Student: The target is a bacterial DNA-deoxyinosine glycosylase: MGIKRGFPPIFDSGARVLILGSLPGDESLRRRQYYGHPRNQFWALIGAVFGRDLPPLEYERKCAFLLRKRIALWDVLKAAERRGSLDTAIRKERPNDLPALFGELPGLRAVACNGGKAHRSFRRHFGAWLNEYPGEIELCRLPSSSPAYAAMPLEAKVGRWRQFLDAALADP

The starting minibinder is: MDLSTLRILQADLDSGVQVFEIEGTPYLAYLRPDEGKAYAVPIMAEHPEIRSAPAPAPRGGESDEAYFRRAAELIMRQ

The two are predicted to dock like this:
């Protein structure tokens, strides 16, 4: 067991949506890539929503695709103790400075937590802060892109992710 | 910012996406056409500075590699 540390955010000032995981899994940490495990469905889900086959692309092109769609990435946790890669093994959480990132995102409309652990950690560390935040931010829990969440078939996950992203990215 | 250290690491002509490095920091650069801008965002760097510039127009006779380098330099001067 050891302390695991997450990544810096990927964003630009045009982001309308922030997608948050809890903490990167061990394969993502080894590759130094968000959602780097070959079986994580994140890139397939994003690709299916926007009609683009993302998983075969180089990582940097996948990131550029997200940023062009006004989607930023981070995780709720800056660091935590974890045995292995599973969200259920996370303890002694240290949150990222999400309020500071919100200040860099003047057009932010929505935050999606990728999975239940991300959502619980966000509510724990930032729920009160968000209730007092003067902007109108929709908070959504999405079905996890992790292969460990196998109860929901991929097509159903795509439906849920599409519903959120279509609404959050719609022109006013 | 020392532009002499700028190196193009990857460039995709079809998408207009490139990766370059300057002063040891890699950047992802791309166009957002609805704004008429080019962006450069640092990859995995602490306290990164995000930059943008009006998207430069290609010049006649300019190779794609020369265009990508000129665009990267323009963004990083901001």
């Amino acid at each position: 067991m050891g302390i695991k540390r997450g990544f810096p955010p990927i964003f630009d000032s045009g982001a309308r949506v922030l997608i948050l995981g809890s903490l990167p899994g061990d394969e993502s940490l080894r590759r130094r890539q968000y959602y780097g495990h070959p079986r994580n469905q994140f890139w397939a889900l994003i690709g299916a929503v926007f009609g683009r086959d993302l998983p075969p692309l180089e990582y940097e092109r996948k990131c550029a695709f997200l940023l062009r769609k006004r989607i930023a990435l981070w995780d709720v946790l800056k660091a935590a103790e974890r045995r292995g890669s599973l969200d259920t093994a996370i303890r002694k959480e240290r949150p990222n400075d999400l309020p500071a990132l919100f200040g860099e995102l003047p057009g932010l409309r929505a935050v999606a937590c990728n999975g239940g652990k991300a959502h619980r950690s966000f509510r724990r560390h930032f729920g009160a802060w968000l209730n007092e935040y003067p902007g109108e931010i929709e908070l959504c829990r999405l079905p996890s892109s992790s292969p460990a969440y196998a109860a929901m078939p991929l097509e159903a996950k795509v439906g849920r992710w599409r519903q959120f992203l279509d609404a959050a990215l719609a022109d006013p | 910012m020392d532009l002499s250290t700028l190196r193009i690491l990857q460039a995709d002509l079809d998408s207009g996406v490139q990766v370059f490095e300057i002063e040891g920091t890699p950047y992802l650069a791309y166009l957002r056409p609805d704004e008429g801008k080019a962006y450069a965002v640092p990859i995995m760097a602490e306290h990164p500075e995000i930059r943008s510039a009006p998207a430069p127009a290609p010049r006649g006779g300019e190779s794609d590699e020369a265009y990508f380098r000129r665009a990267a330099e323009l963004i990083m001067r901001q």

Tutor: All structures and binding effects discussed here are computed, not measured.

Student: With the starting binder as the baseline, does p.Leu28Asn weaken or strengthen binding?

Tutor: It is predicted to weaken it. Binder Leu28, on strand 3, rests against Glu60, Cys63 and Ala64 of a target helix. With asparagine there is no reliable pose, which suggests this patch prefers a nonpolar partner.

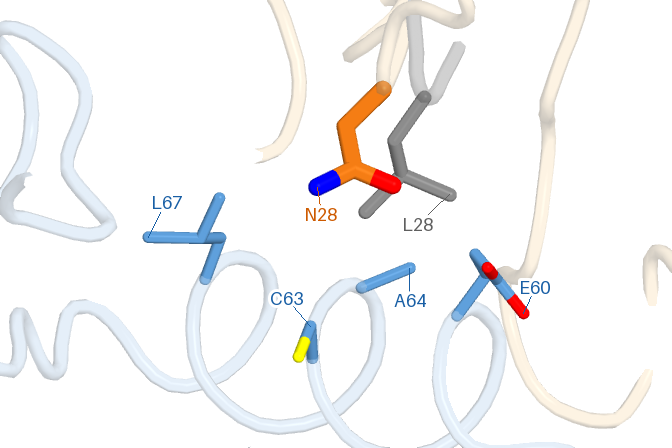
The p.Leu28Asn edit, with the old side chain gray, the new one orange, and target Glu60, Cys63, Ala64 and Leu67 blue. Dashes in these pictures mark polar contacts in a single prediction; a bond that most other predictions lack is treated as absent in the text.

Student: Does the p.Tyr30Phe candidate bind less or more avidly than the baseline?

Tutor: Less avidly, by prediction. Binder Tyr30, also on strand 3, touches target Ala64, Leu67 and Arg68 and hydrogen-bonds to target Asp12. Phenylalanine keeps the ring but leaves the pose uncertain, so the hydroxyl probably matters.

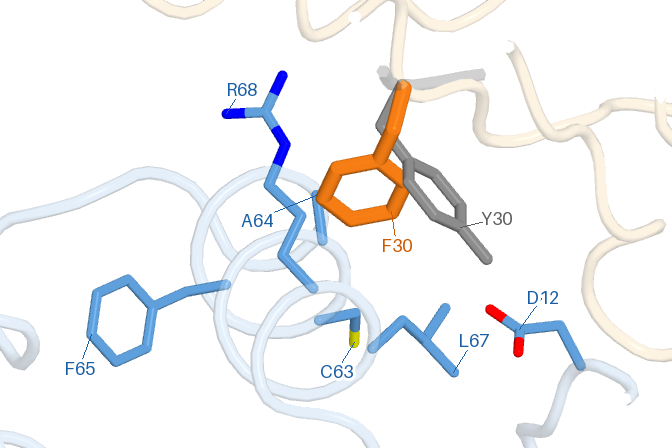
The p.Tyr30Phe edit overlaid on the baseline pose, near target Asp12, Ala64, Leu67 and Arg68.

Student: After p.Leu28Val, does binding go down?

Tutor: Yes, predicted binding drops, with no dependable placement. Valine is nonpolar but shorter, and may not reach the target helix as leucine does.

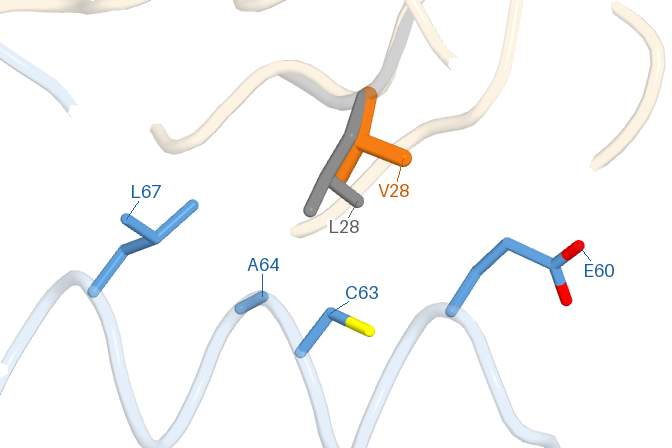
The p.Leu28Val edit overlaid near target Glu60, Cys63, Ala64 and Leu67.

Student: Does p.Arg32Lys weaken or strengthen binding?

Tutor: It weakens modelled binding. Binder Arg32, on strand 3, forms a salt bridge with target Asp12 and a hydrogen bond to the target Leu67 backbone, despite positive target Arg70 nearby. Lysine yields no convincing pose; perhaps its single amine cannot serve both partners.

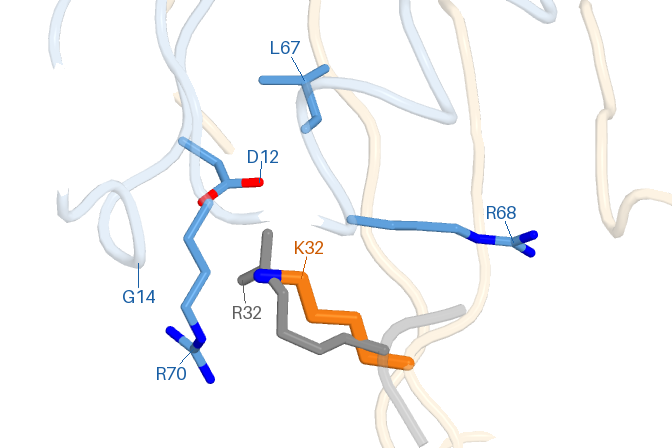
The p.Arg32Lys edit overlaid near target Asp12, Leu67 and Arg70.

Student: Does p.Val41Ser bind less or more avidly?

Tutor: Less avidly, in the prediction. Binder Val41, on strand 4, only grazes target Phe11, Asp12 and Leu67, yet serine leaves the docking unresolved. Those contacts explain little, though valine generally suits strands better.

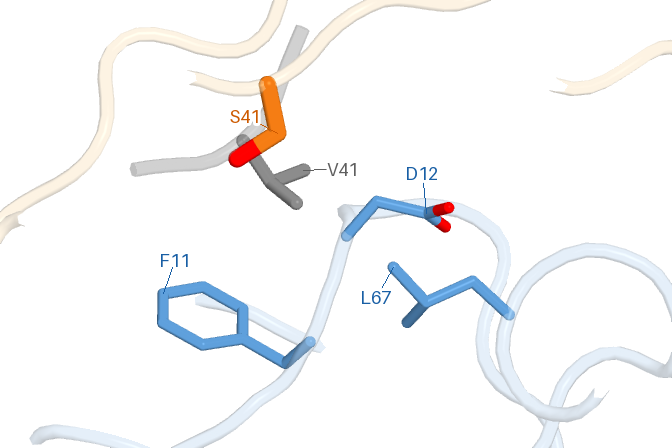
The p.Val41Ser edit beside target Phe11, Asp12 and Leu67.

Student: Does binding fall after p.Asp34Ala?

Tutor: Yes, it is expected to fall. Binder Asp34 reaches from a loop to form a salt bridge with target Arg70. Alanine has no charge to offer, which may be why no clear pose emerges.

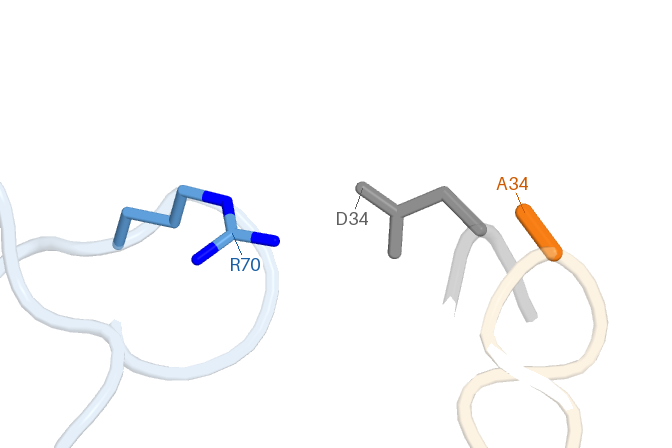
The p.Asp34Ala edit overlaid near target Arg70.

Student: Is binding weaker or stronger with p.Arg32Asp?

Tutor: Weaker, as computed, and the pose is uncertain. An acid might suit target Arg70, but it would forfeit arginine's bonds and probably repel target Asp12.

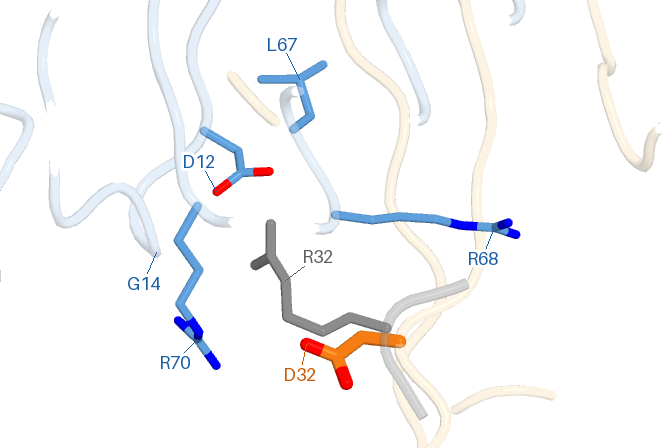
The p.Arg32Asp edit overlaid near target Asp12, Leu67 and Arg70.

Student: Does p.Leu28Lys bind less or more avidly?

Tutor: Less avidly, by prediction, without a trustworthy pose. Lysine offers length but puts a charge where leucine meets the target helix. Taken with asparagine and valine, it suggests that both shape and nonpolar character count.

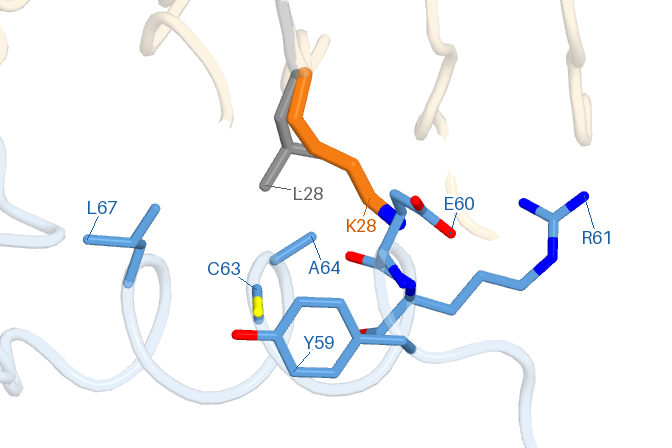
The p.Leu28Lys edit overlaid near target Glu60, Cys63, Ala64 and Leu67.

Student: After p.Ser15Leu, does binding go down?

Tutor: No, predicted binding rises greatly, and this becomes the baseline. Binder Ser15, in a loop, makes a backbone hydrogen bond to target Arg68. Leucine keeps it and also nestles against target Arg52 and Phe65, plausibly burying more nonpolar surface. Binder Gln10 gains contact with target Glu58 and a hydrogen bond to target Arg61, and binder Asp14 gains a backbone hydrogen bond to target Arg52. Binder Tyr39 and Ile50 release target Asp12 and Phe11, respectively.

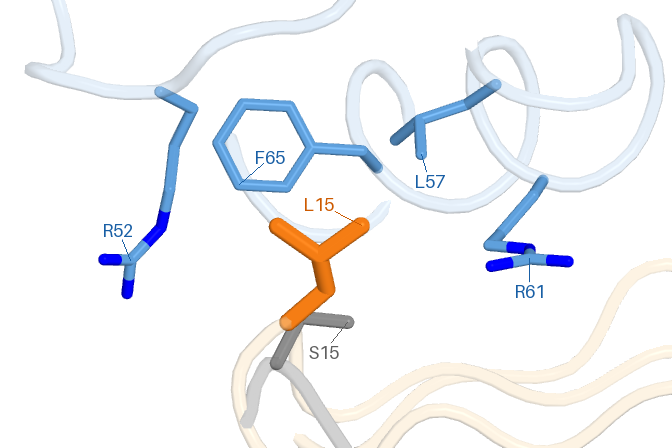
The p.Ser15Leu edit, with the old binder overlaid on the new pose, near target Arg52, Leu57, Arg61 and Phe65.

Student: Does p.Asp34Trp weaken or strengthen this baseline's binding?

Tutor: It sharply weakens predicted binding, leaving no reliable pose. Like alanine, bulky tryptophan cannot form the salt bridge to target Arg70, again pointing to a need for negative charge.

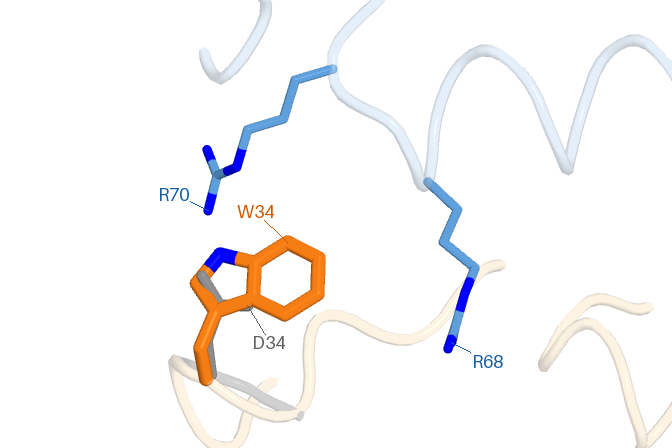
The p.Asp34Trp edit overlaid near target Arg68 and Arg70.

Student: Does p.Ala45Tyr bind less or more avidly?

Tutor: Less avidly, as modelled. Binder Ala45, in a loop, brushes target Pro8 and Pro9, while tyrosine finds no lasting contact. Such faint contacts leave the cause unclear.

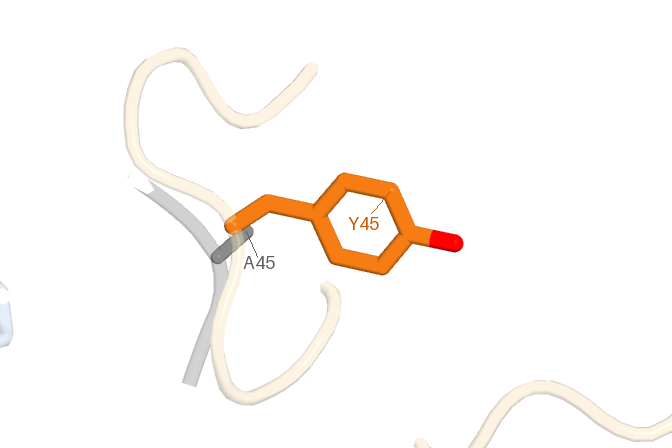
The p.Ala45Tyr edit, with no target residue close enough to draw.

Student: Does binding drop after p.Asp12Trp?

Tutor: Yes, predicted binding drops steeply. The binder's own Asp12, on strand 1, forms a salt bridge with target Arg61. Tryptophan instead lies against target Glu58 and Arg61. Binder Ile50 regains target Phe11, but the contacts recently gained by binder Gln10 and Asp14 disappear. Added packing apparently cannot replace this polar network.

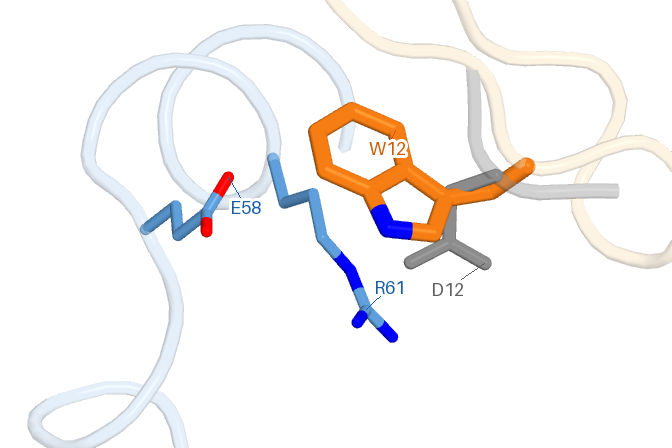
The p.Asp12Trp edit, with the old binder overlaid on the new pose, near target Glu58 and Arg61.

Student: Does p.Glu35Asp weaken or strengthen binding?

Tutor: It greatly weakens computed binding. Binder Glu35, in a loop, forms a salt bridge with target Arg70. Aspartate, one carbon shorter, scarcely reaches that arginine, so length seems to matter alongside charge. The same binder Gln10 and Asp14 contacts vanish, while binder Tyr39 and Ile50 recover their earlier ones.

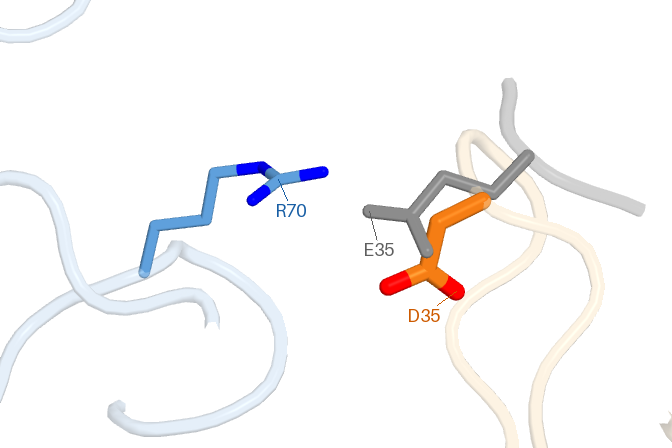
The p.Glu35Asp edit beside target Arg70.

Student: Does p.Ile43His bind less or more avidly?

Tutor: More avidly, by prediction, so the edit joins the baseline. Both side chains lean on target Glu60 from a binder loop, and binder Val41 loses contact with target Leu67. Polar histidine may suit the acidic neighbour better, though no new bond confirms that.

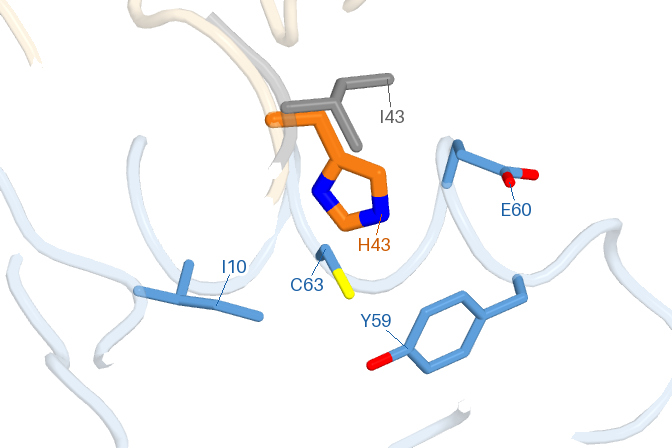
The p.Ile43His edit beside target Ile10, Tyr59, Glu60 and Cys63.

Student: After p.Val19Ile, does binding go down?

Tutor: No, predicted binding stays about level, and the baseline keeps valine. On binder strand 2, either residue touches target Glu60, so the extra carbon seems to add little.

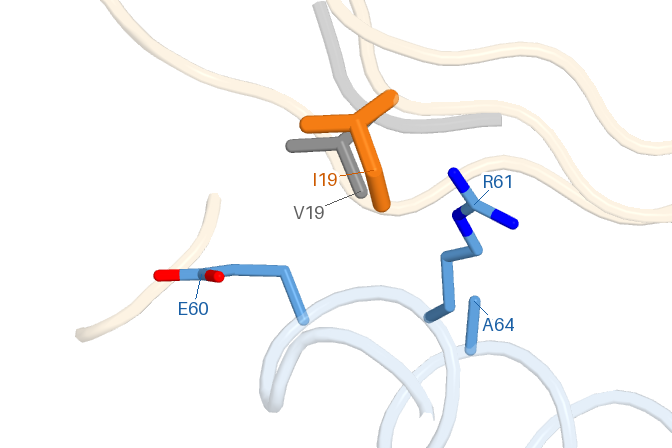
The p.Val19Ile edit beside target Glu60, Arg61 and Ala64.

Student: Does p.Glu46Asp weaken or strengthen binding?

Tutor: Neither; modelled binding is roughly steady, and the baseline stands. Binder Glu46 meets target Pro8 from a loop, whereas aspartate holds no consistent contact. That interaction appears dispensable.

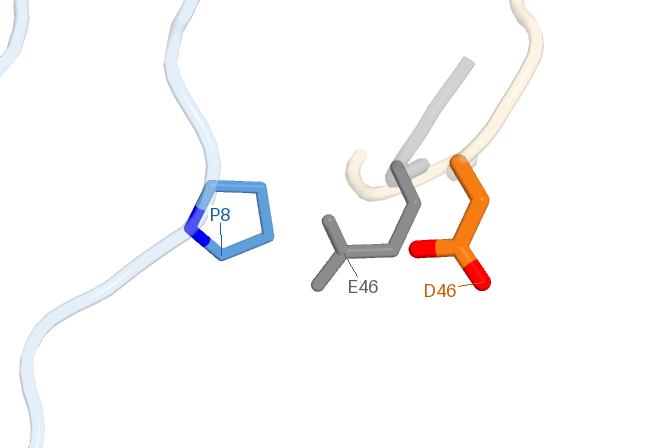
The p.Glu46Asp edit beside target Pro8.

Student: Does the p.Leu31Gln candidate bind less or more avidly?

Tutor: About equally, in the prediction, so leucine stays. This position on binder strand 3 hydrogen-bonds to target Arg68 through its backbone, which glutamine also does. Binder Val41 regains target Leu67 without evident benefit.

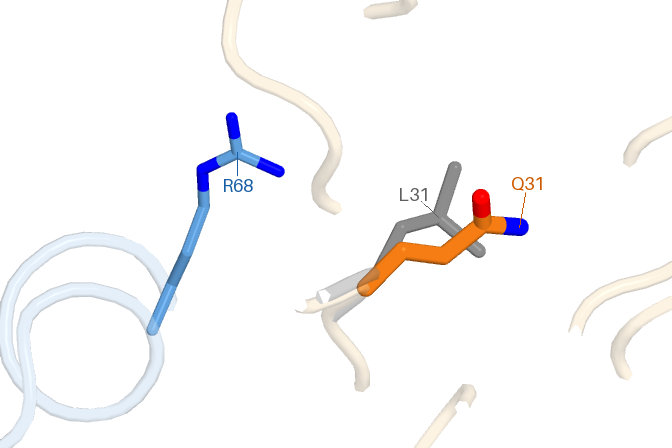
The p.Leu31Gln edit beside target Arg68.

Student: Does binding go down after p.Gln18Ala?

Tutor: No, it is predicted to go up, and the edit is kept. On binder strand 2, both residues merely skim target Ala64, and binder Arg32 loses a hydrogen bond to the target Arg68 backbone. The contacts do not explain the gain.

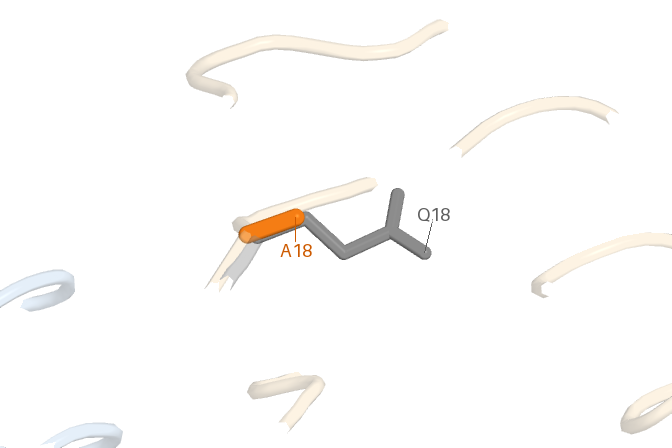
The p.Gln18Ala edit, with no target residue close enough to draw.

Student: Which candidate ranks highest overall?

Tutor: It is p.Ser15Leu + p.Gln18Ala + p.Ile43His, with a confidently modelled interface and far better predicted binding than the start: MDLSTLRILQADLDLGVAVFEIEGTPYLAYLRPDEGKAYAVPHMAEHPEIRSAPAPAPRGGESDEAYFRRAAELIMRQ

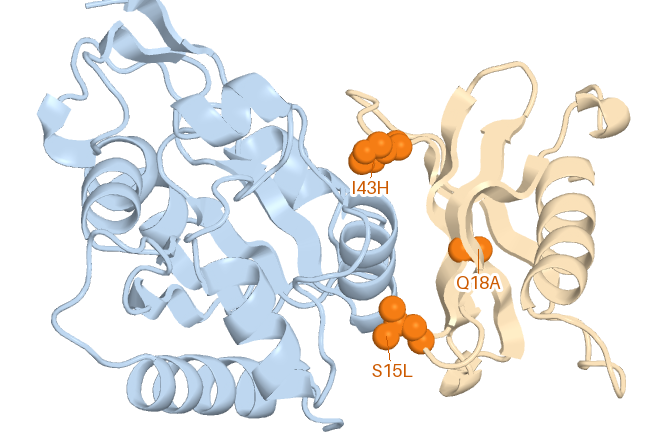
The whole final complex, with the target pale blue, the binder pale orange, and side chains that differ from the start as orange spheres.

Student: What does this target want from a binder?

Tutor: The predictions favor nonpolar packing along the target helix: binder Leu28 against target Cys63 and Ala64, and binder Leu15 against target Phe65 and nearby Arg52. They also favor precise polar partners. Binder Tyr30 and Arg32 engage target Asp12, binder Asp34 and Glu35 pair with target Arg70, and binder Asp12 pairs with target Arg61. Binder His43 and Ala18 help for less clear reasons, while binder positions 19, 31 and 46 tolerate the replacements tried.

On the binder, the predictions argue against removing those salt-bridging acids, shortening Glu35, dropping the Tyr30 hydroxyl or swapping Arg32 even for lysine. They likewise disfavor a shorter, polar or charged residue at 28, serine at 41 and tyrosine at 45.